Tuning a minibinder against a bacterial HTH cro/C1-type protein

A phenylalanine on one of the target's helices offers a broad aromatic face, flanked by leucine and methionine side chains. This patch belongs to a bacterial HTH cro/C1-type domain-containing protein, and the binder facing it is a 69-residue minibinder. Every structure and binding effect described here is a computed prediction, not a measurement.

Target sequence: MKKIETTDLKGFAEMMGVDYHLVLVKDQLIRKIKAECEKHQISQRKLAKRVPGLTHDRVSKIFNGQVGHMTVDKLIEILSHLDITAHITFEESEAA

Starting binder: SMSGATLEEKIEFLEQAVDFHERMEAFAKIAFGSEEDIERVKRIARAKLIKRAGDDPELLEALLKAIAN

Computed backbone of the complex, before any changes:
Amino acid sequence: MKKIETTDLKGFAEMMGVDYHLVLVKDQLIRKIKAECEKHQISQRKLAKRVPGLTHDRVSKIFNGQVGHMTVDKLIEILSHLDITAHITFEESEAA
Amino acid sequence: SMSGATLEEKIEFLEQAVDFHERMEAFAKIAFGSEEDIERVKRIARAKLIKRAGDDPELLEALLKAIAN
């Protein structure tokens, strides 16, 4: 039986007018936020108090993966309050 | 389509279908800010799985129960 391929996700992102690579970036950022909170035993309420302008409701949405209205800027800011500096690397896409 | 598939192949299909449906929902939550758009993605994912299940009523019932969330 054929596996359901990840190309369905990339094709679907294009169909819905969403930048697939932006979704991947946001996913990495929220995974790191959750991992750092777990590592340092930082509760969701404690994270909300630590980051200016971040409500507990917004933290709950991050932990539930519901970040469509959140910017990469805000996610990077949250990581900085967890003492994590995000670095950007570039990889060239293979031309057809 | 799962027409003519063995029981083992149908079980594997159901496992892969749940994984696919969950990944599409997770993707939609990251991509979209509205519940309406998230639900639209979930409906599209479900429709793709129903088409892959084919005309096997028992497999279709199991699929719909497995992805009912």

At the outset, the binder's first helix lies across target Leu9, Phe12 and Val23, and its end forms backbone hydrogen bonds with the target loop from Gly65 to Gly68. The binder's second helix also meets target Phe12. Each candidate mutates the incumbent, the best binder so far, and is compared with it.

Candidate 1. Our model suggests that Lys48Glu, in the second helix, does not appreciably affect recognition of the target. The lysine only grazes target Asp8, and the glutamate finds no stable partner. Reversing a charge beside an aspartate could be costly, but this pairing seems too loose to matter. The starting binder remains the incumbent.

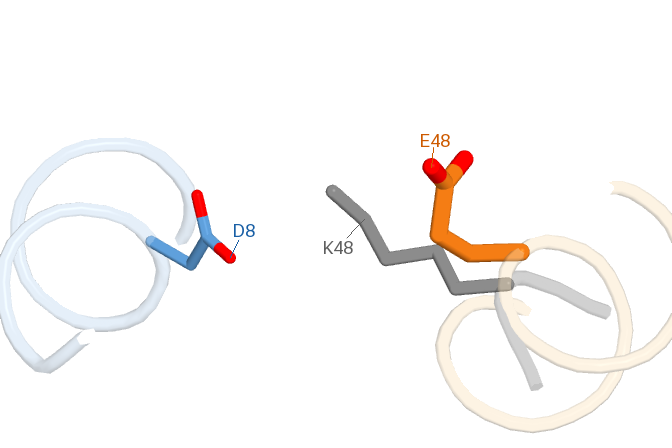
Lys48Glu near target Asp8, with the old side chain in gray, the new one in orange and target residues in blue. Dashes in these pictures mark polar contacts in a single prediction; the description keeps to bonds found in a majority of the models.

Candidate 2. Together, Phe32Val, Arg40Gln and Arg52Glu are predicted to be inconsequential for binding. In the loop between the helices, valine keeps the phenylalanine's contact with target Met16 but loses target Val18. In the second helix, position 40 still skims target Met16, and position 52 gives up a hydrogen bond to the backbone of target Lys2. New contacts elsewhere may offset these losses. None of the mutations is kept.

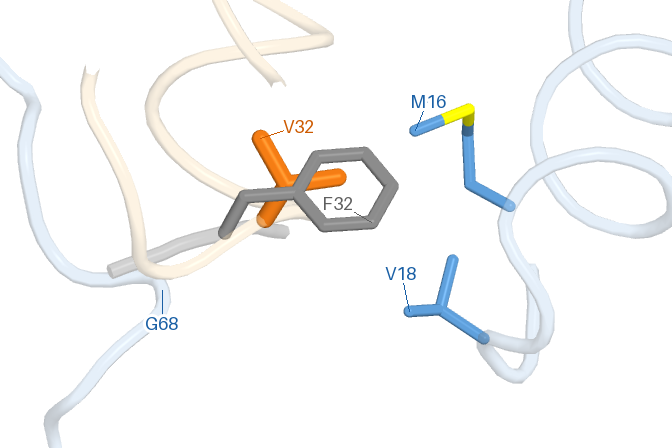
Phe32Val with target Met16, Val18 and Gly68.

Candidate 3. Given Glu12Asp, Lys29His and Phe32Leu, predicted binding drops. In the incumbent's first helix, Glu12 touches target Met1, while Lys29 lies against target Gln66 and bonds through its backbone to target Val67 and Gly68. Phe32 covers target Met16 and Val18. The model cannot place the mutant reliably, so no new contacts explain the decline, and the set is dropped.

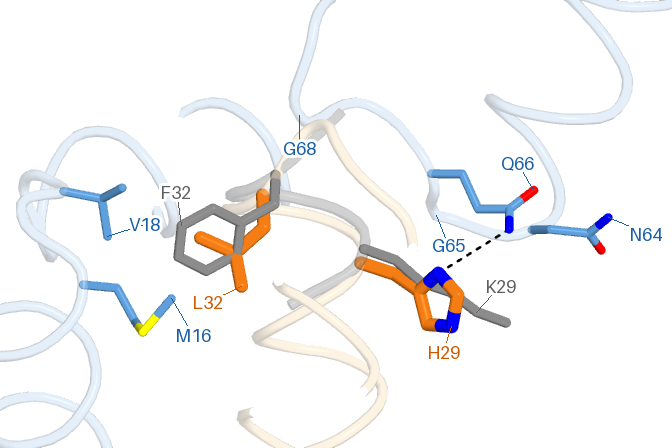
Lys29His and Phe32Leu with target Met16, Val18 and the stretch around Gln66.

Candidate 4. The Glu35Gln form is expected to grip the target about as tightly as the incumbent. Both side chains, early in the second helix, merely brush target Gln66, so the charge appears to contribute little in this pose. Glu35 stays.

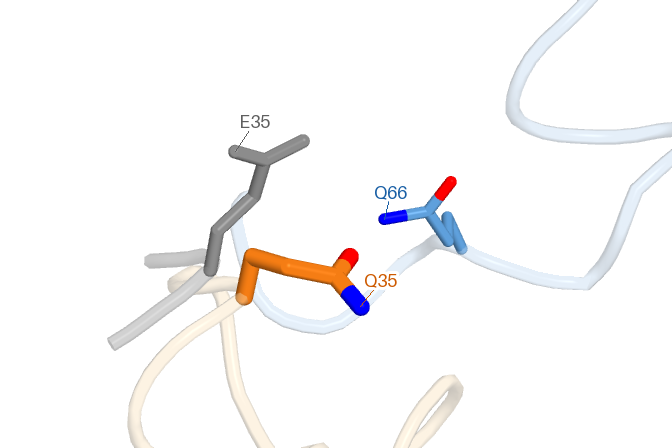
Glu35Gln beside target Gln66.

Candidate 5. The model says Met24Leu strengthens the interface. Both residues reach from the first helix to target Leu9 and Phe12, but the branched, less flexible leucine may fit this nonpolar surface better. Nearby, binder Asp37 and Val41 gain contact with target Met16, and binder Ala31 shifts from target Val18 to Val23. This candidate becomes the incumbent.

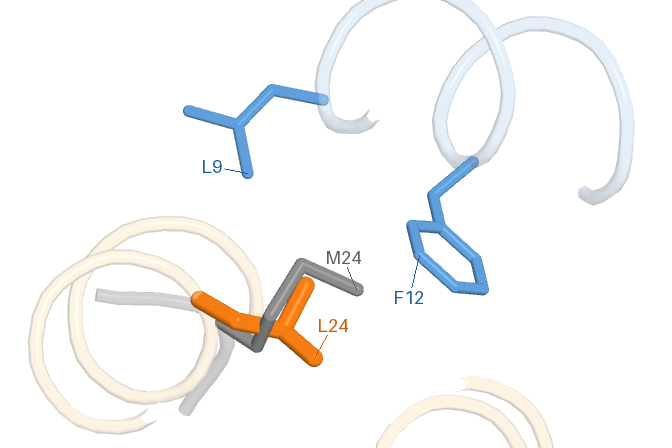
Met24Leu against target Leu9 and Phe12.

Candidate 6. For Phe27Trp with Ile30Val, both in the first helix, the prediction is essentially unchanged binding. The larger ring trades target Tyr20 for Phe12. Valine loses target Ile30 but keeps target Val23, Lys26, Asp27 and Val67, along with the backbone bonds to target Gly65 and Gly68. The interface seems to absorb these changes in size, and the incumbent stands.

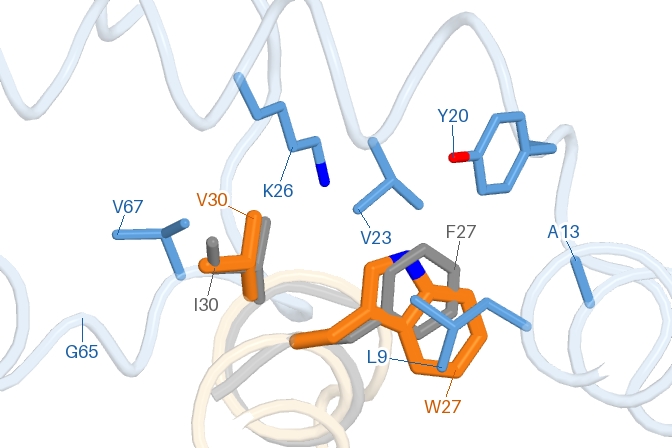
Ile30Val and Phe27Trp among target Leu9, Tyr20, Val23, Lys26 and Val67.

Candidate 7. Modelling suggests that Ile30Leu with Phe32Leu makes little difference to recognition. Leu30 loses target Lys26, Ile30 and Val67, but touches target Val23, Asp27 and Gly65 and preserves the backbone bonds. Leu32 retains target Met16 and lets go of Val18. Its tolerance here points toward the other mutations, or their combination, as the trouble in candidate 3. Neither mutation is adopted.

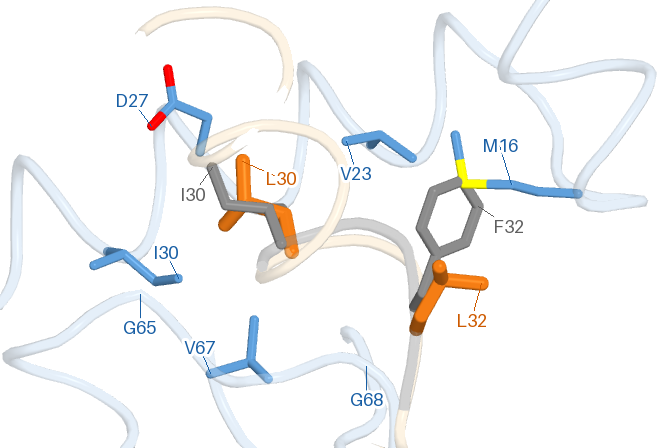
Ile30Leu and Phe32Leu with target Met16, Val23, Asp27 and Gly65.

Candidate 8. Arg23Glu, in the first helix, is computed to be neutral for binding. Glutamate settles against target Leu9, which arginine only grazes, and binder Glu35 gains a hydrogen bond to target Gln66. These added contacts bring no evident benefit, so Arg23 remains.

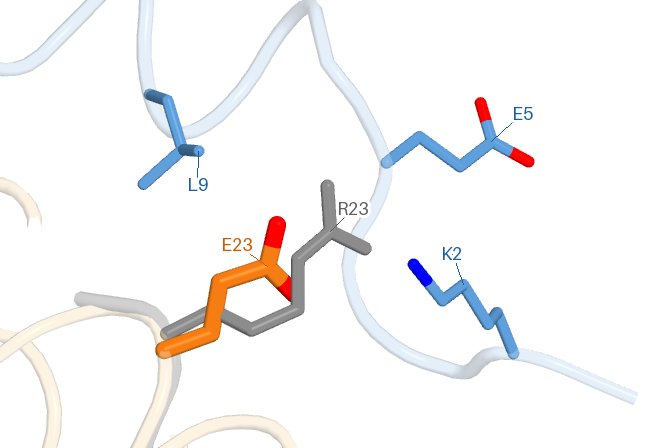
Arg23Glu with target Lys2, Glu5 and Leu9.

Candidate 9. With Asp19Glu and Phe27Ser in the first helix, modelled binding falls. Asp19 has no lasting contact with the target, whereas Phe27 spans target Leu9, Ala13, Tyr20 and Val23. Serine may offer too little nonpolar surface there, but the mutant's placement is uncertain and the two mutations cannot be separated. Both are discarded.

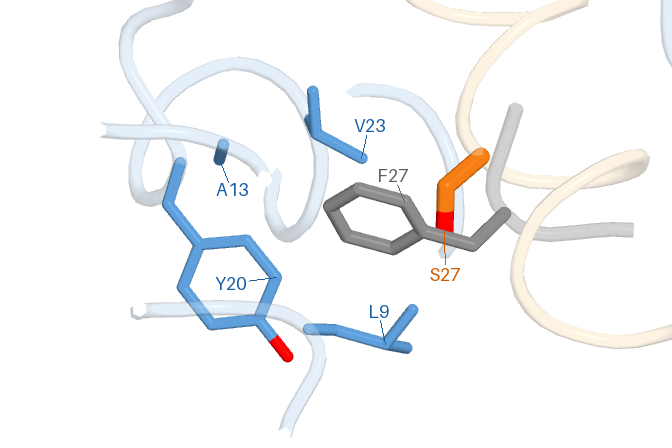
Phe27Ser with target Leu9, Ala13, Tyr20 and Val23.

Candidate 10. The form carrying Ala17Leu, Phe27Trp and Gly33Ser is predicted to hold the target less tightly. In the incumbent, first-helix Ala17 is just within reach of target Ile4, and the backbone of loop residue Gly33 bonds to target His69. No dependable pose emerges for the mutant. Trp27 is tolerated in candidate 6, so added bulk at 17 or 33 may be responsible. The incumbent is unchanged.

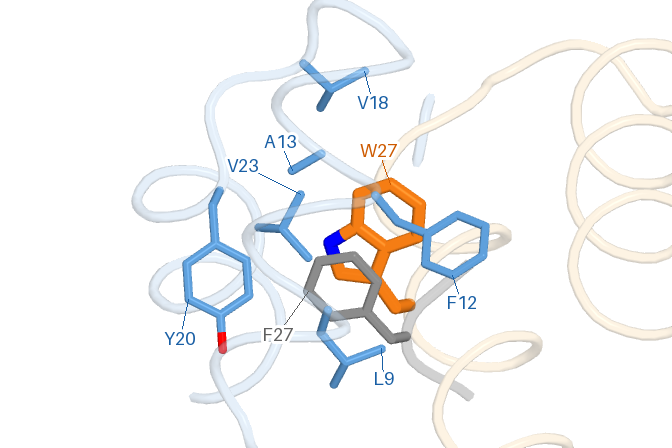
Phe27Trp among target Leu9, Phe12, Ala13, Val18, Tyr20 and Val23.

Candidate 11. According to the model, Met2Phe, Phe27Thr and Ile44Ala greatly strengthen the interface. Position 2, in the opening loop, loses steady contact with target Met1. Thr27 keeps target Tyr20 and Val23 but releases Leu9 and Ala13, which binder Arg23 and Leu24 respectively take up. In the second helix, Ala44 keeps target Phe12 and exchanges Met15 for Met16. Smaller side chains may let the helices seat better, and threonine has a methyl group that the serine of candidate 9 lacks. No single mutation can be credited, and all three enter the incumbent.

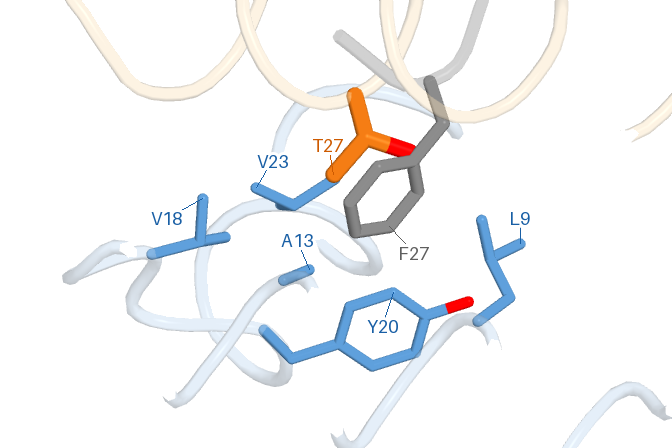
Phe27Thr with target Leu9, Ala13, Val18, Tyr20 and Val23.

Candidate 12. The computed verdict on Leu24Ala with Arg52Ile is improved binding. Alanine gives up target Leu9 and Ala13 but stays against Phe12, which binder Val41 now also touches. Position 52 stays peripheral: arginine skims target Lys2, Lys3 and Ile4, and isoleucine only Ile4. A smaller residue at 24 may leave more room for the target's ring, though its effect is not isolated. Both mutations are carried forward.

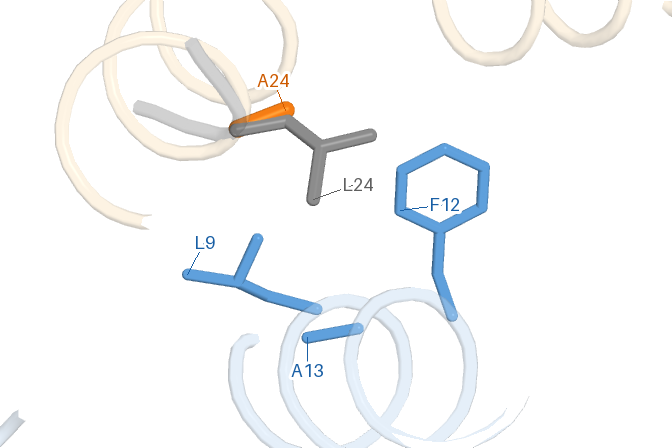
Leu24Ala with target Leu9, Phe12 and Ala13.

Candidate 13. Our model suggests that Gln16Arg, Ala24Gln and Glu35Gln severely hinder recognition. In the incumbent, first-helix Gln16 bonds to the backbone of target Ile4, Ala24 faces target Phe12, and Glu35 now bonds to target Gln66. The mutant has no trustworthy pose. A polar amide against the aromatic ring is one plausible cause, and disturbed hydrogen bonds are another. The set is rejected.

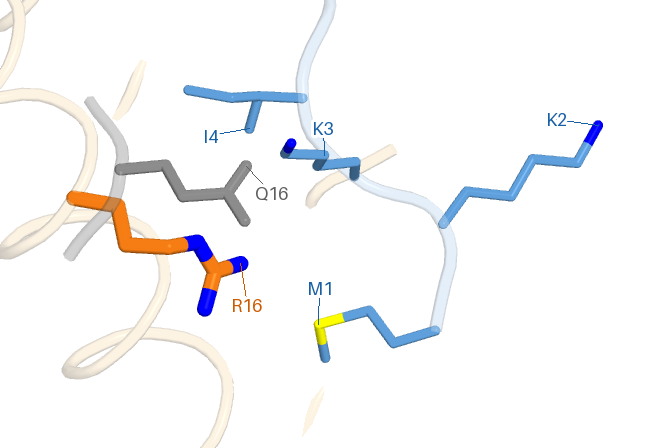
Gln16Arg beside target Met1, Lys2, Lys3 and Ile4.

Candidate 14. Glu12Leu, Ile30Tyr and Val41Gly are predicted to be very harmful to binding. They replace the glutamate on target Met1, the isoleucine between target Val23 and Val67, and the second-helix valine on target Phe12 and Met16. Glycine removes a nonpolar side chain and can loosen a helix, but without a reliable pose the cause remains open. None is retained.

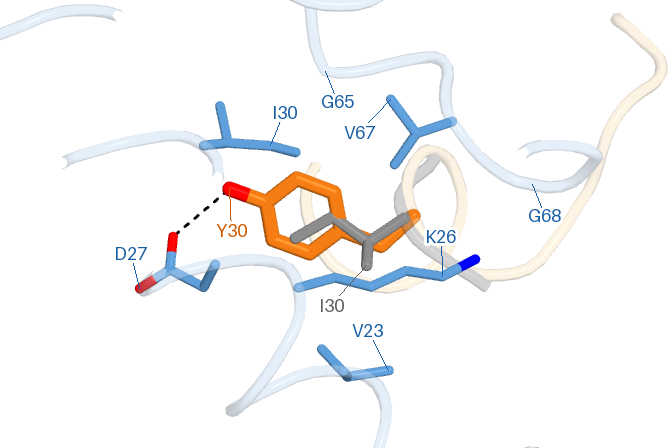
Ile30Tyr among target Val23, Lys26, Asp27, Ile30 and Val67.

Candidate 15. Given Gly33Ala, expected binding stays about level. Glycine only brushes target Gly68 and His69, while alanine rests against His69. The binder's loop apparently has room for a methyl group but gains little from it, so Gly33 stays.

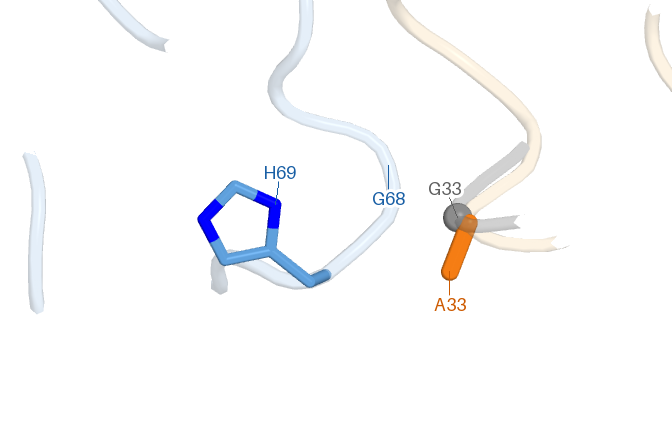
Gly33Ala next to target Gly68 and His69.

Candidate 16. The Phe20Leu form is predicted to grip the target far less tightly. From the first helix, the phenylalanine lies against target Ile4, Leu9 and Phe12, whereas leucine makes only glancing contact with target Ile4 and Thr6. Being nonpolar is evidently not enough here, and the ring's reach and flat face are probably needed to bridge the patch. Phe20 is kept.

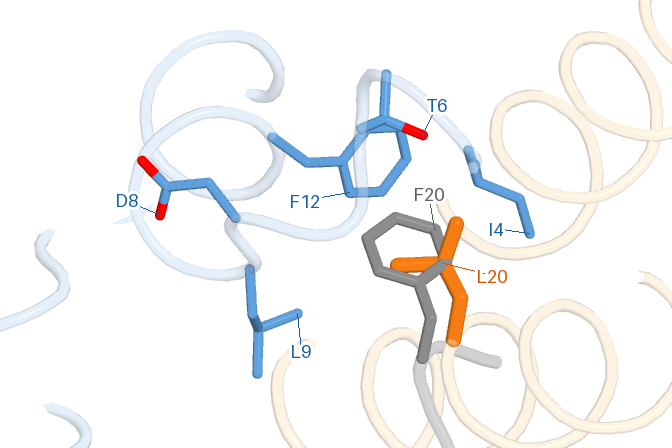
Phe20Leu with target Ile4, Thr6, Asp8, Leu9 and Phe12.

Candidate 17. The model says Ile30Tyr, now alone, weakens the interface. Tyrosine keeps the isoleucine's neighbors and adds hydrogen bonds to target Asp27 and the backbone of target Lys26. However, the backbone-to-backbone bonds to target Gly65 and Gly68 vanish, as does the bond from binder Glu35 to target Gln66. Valine and leucine both preserve that backbone pairing, so the bulky ring probably displaces it. The incumbent keeps Ile30.

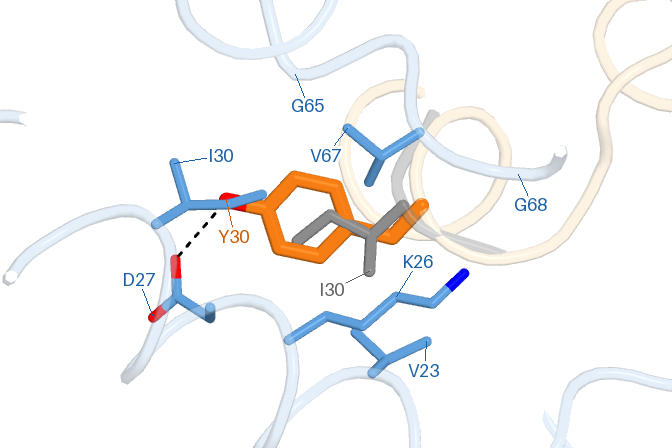
Ile30Tyr with target Lys26, Asp27, Gly65 and Gly68.

Candidate 18. For Phe2Asn with Ile38Glu, the forecast is poorer binding. Phe2, which rests on target Met1 in the current incumbent, gives way to an asparagine with no steady partner. In the second helix, Glu38 loses the isoleucine's light touch on target Gln66, and binder Glu35 loses its bond to that residue. Either polar replacement could be responsible, and neither is kept.

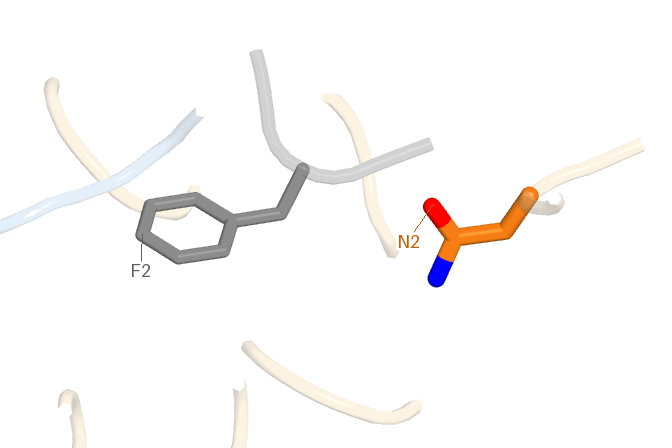
Phe2Asn, with the old binder laid onto the new pose and no target residue close enough to be drawn.

The best design overall is candidate 12, which differs from the start by Met2Phe, Met24Ala, Phe27Thr, Ile44Ala and Arg52Ile. It is predicted to bind far better than the starting binder, and its interface is modelled with confidence.

Final binder: SFSGATLEEKIEFLEQAVDFHERAEATAKIAFGSEEDIERVKRAARAKLIKIAGDDPELLEALLKAIAN

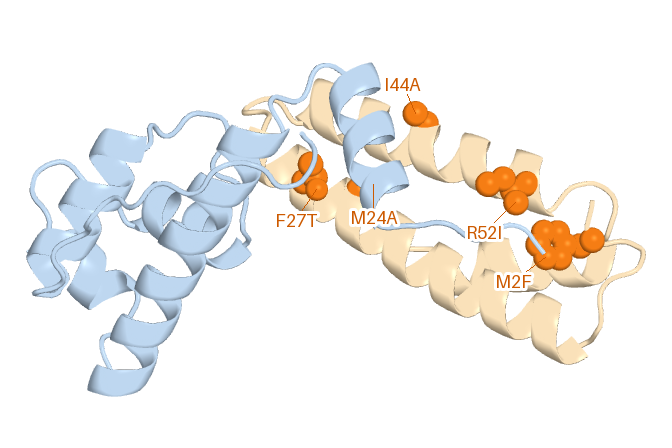
The final complex, with the target in pale blue, the binder in pale orange and side chains that differ from the start as orange spheres.

The predictions favor a binder that surrounds target Phe12 with one aromatic ring and several small nonpolar side chains. Binder Phe20 supplies the ring, also reaching target Ile4 and Leu9, while Ala24, Val41, Ala44 and Ala45 complete the fit. Threonine at 27 suits target Tyr20 and Val23, although the support for it, Ala24 and Ala44 comes from combined mutations.

They also favor a medium-sized aliphatic residue at binder position 30, with the backbone of residues 29 and 30 paired to the target loop from Gly65 to Gly68. Hydrogen bonds from binder Gln16 to target Ile4 and from binder Glu35 to target Gln66 are worth preserving, though neither is shown to be essential. Charges at binder positions 23 and 48 appear to matter little.

The clearest things to avoid are leucine at 20 and tyrosine at 30, even though the tyrosine adds hydrogen bonds. Glutamine at 24, serine at 27, glycine at 41 and polar residues at 2 and 38 also call for caution, though each is seen only alongside other mutations.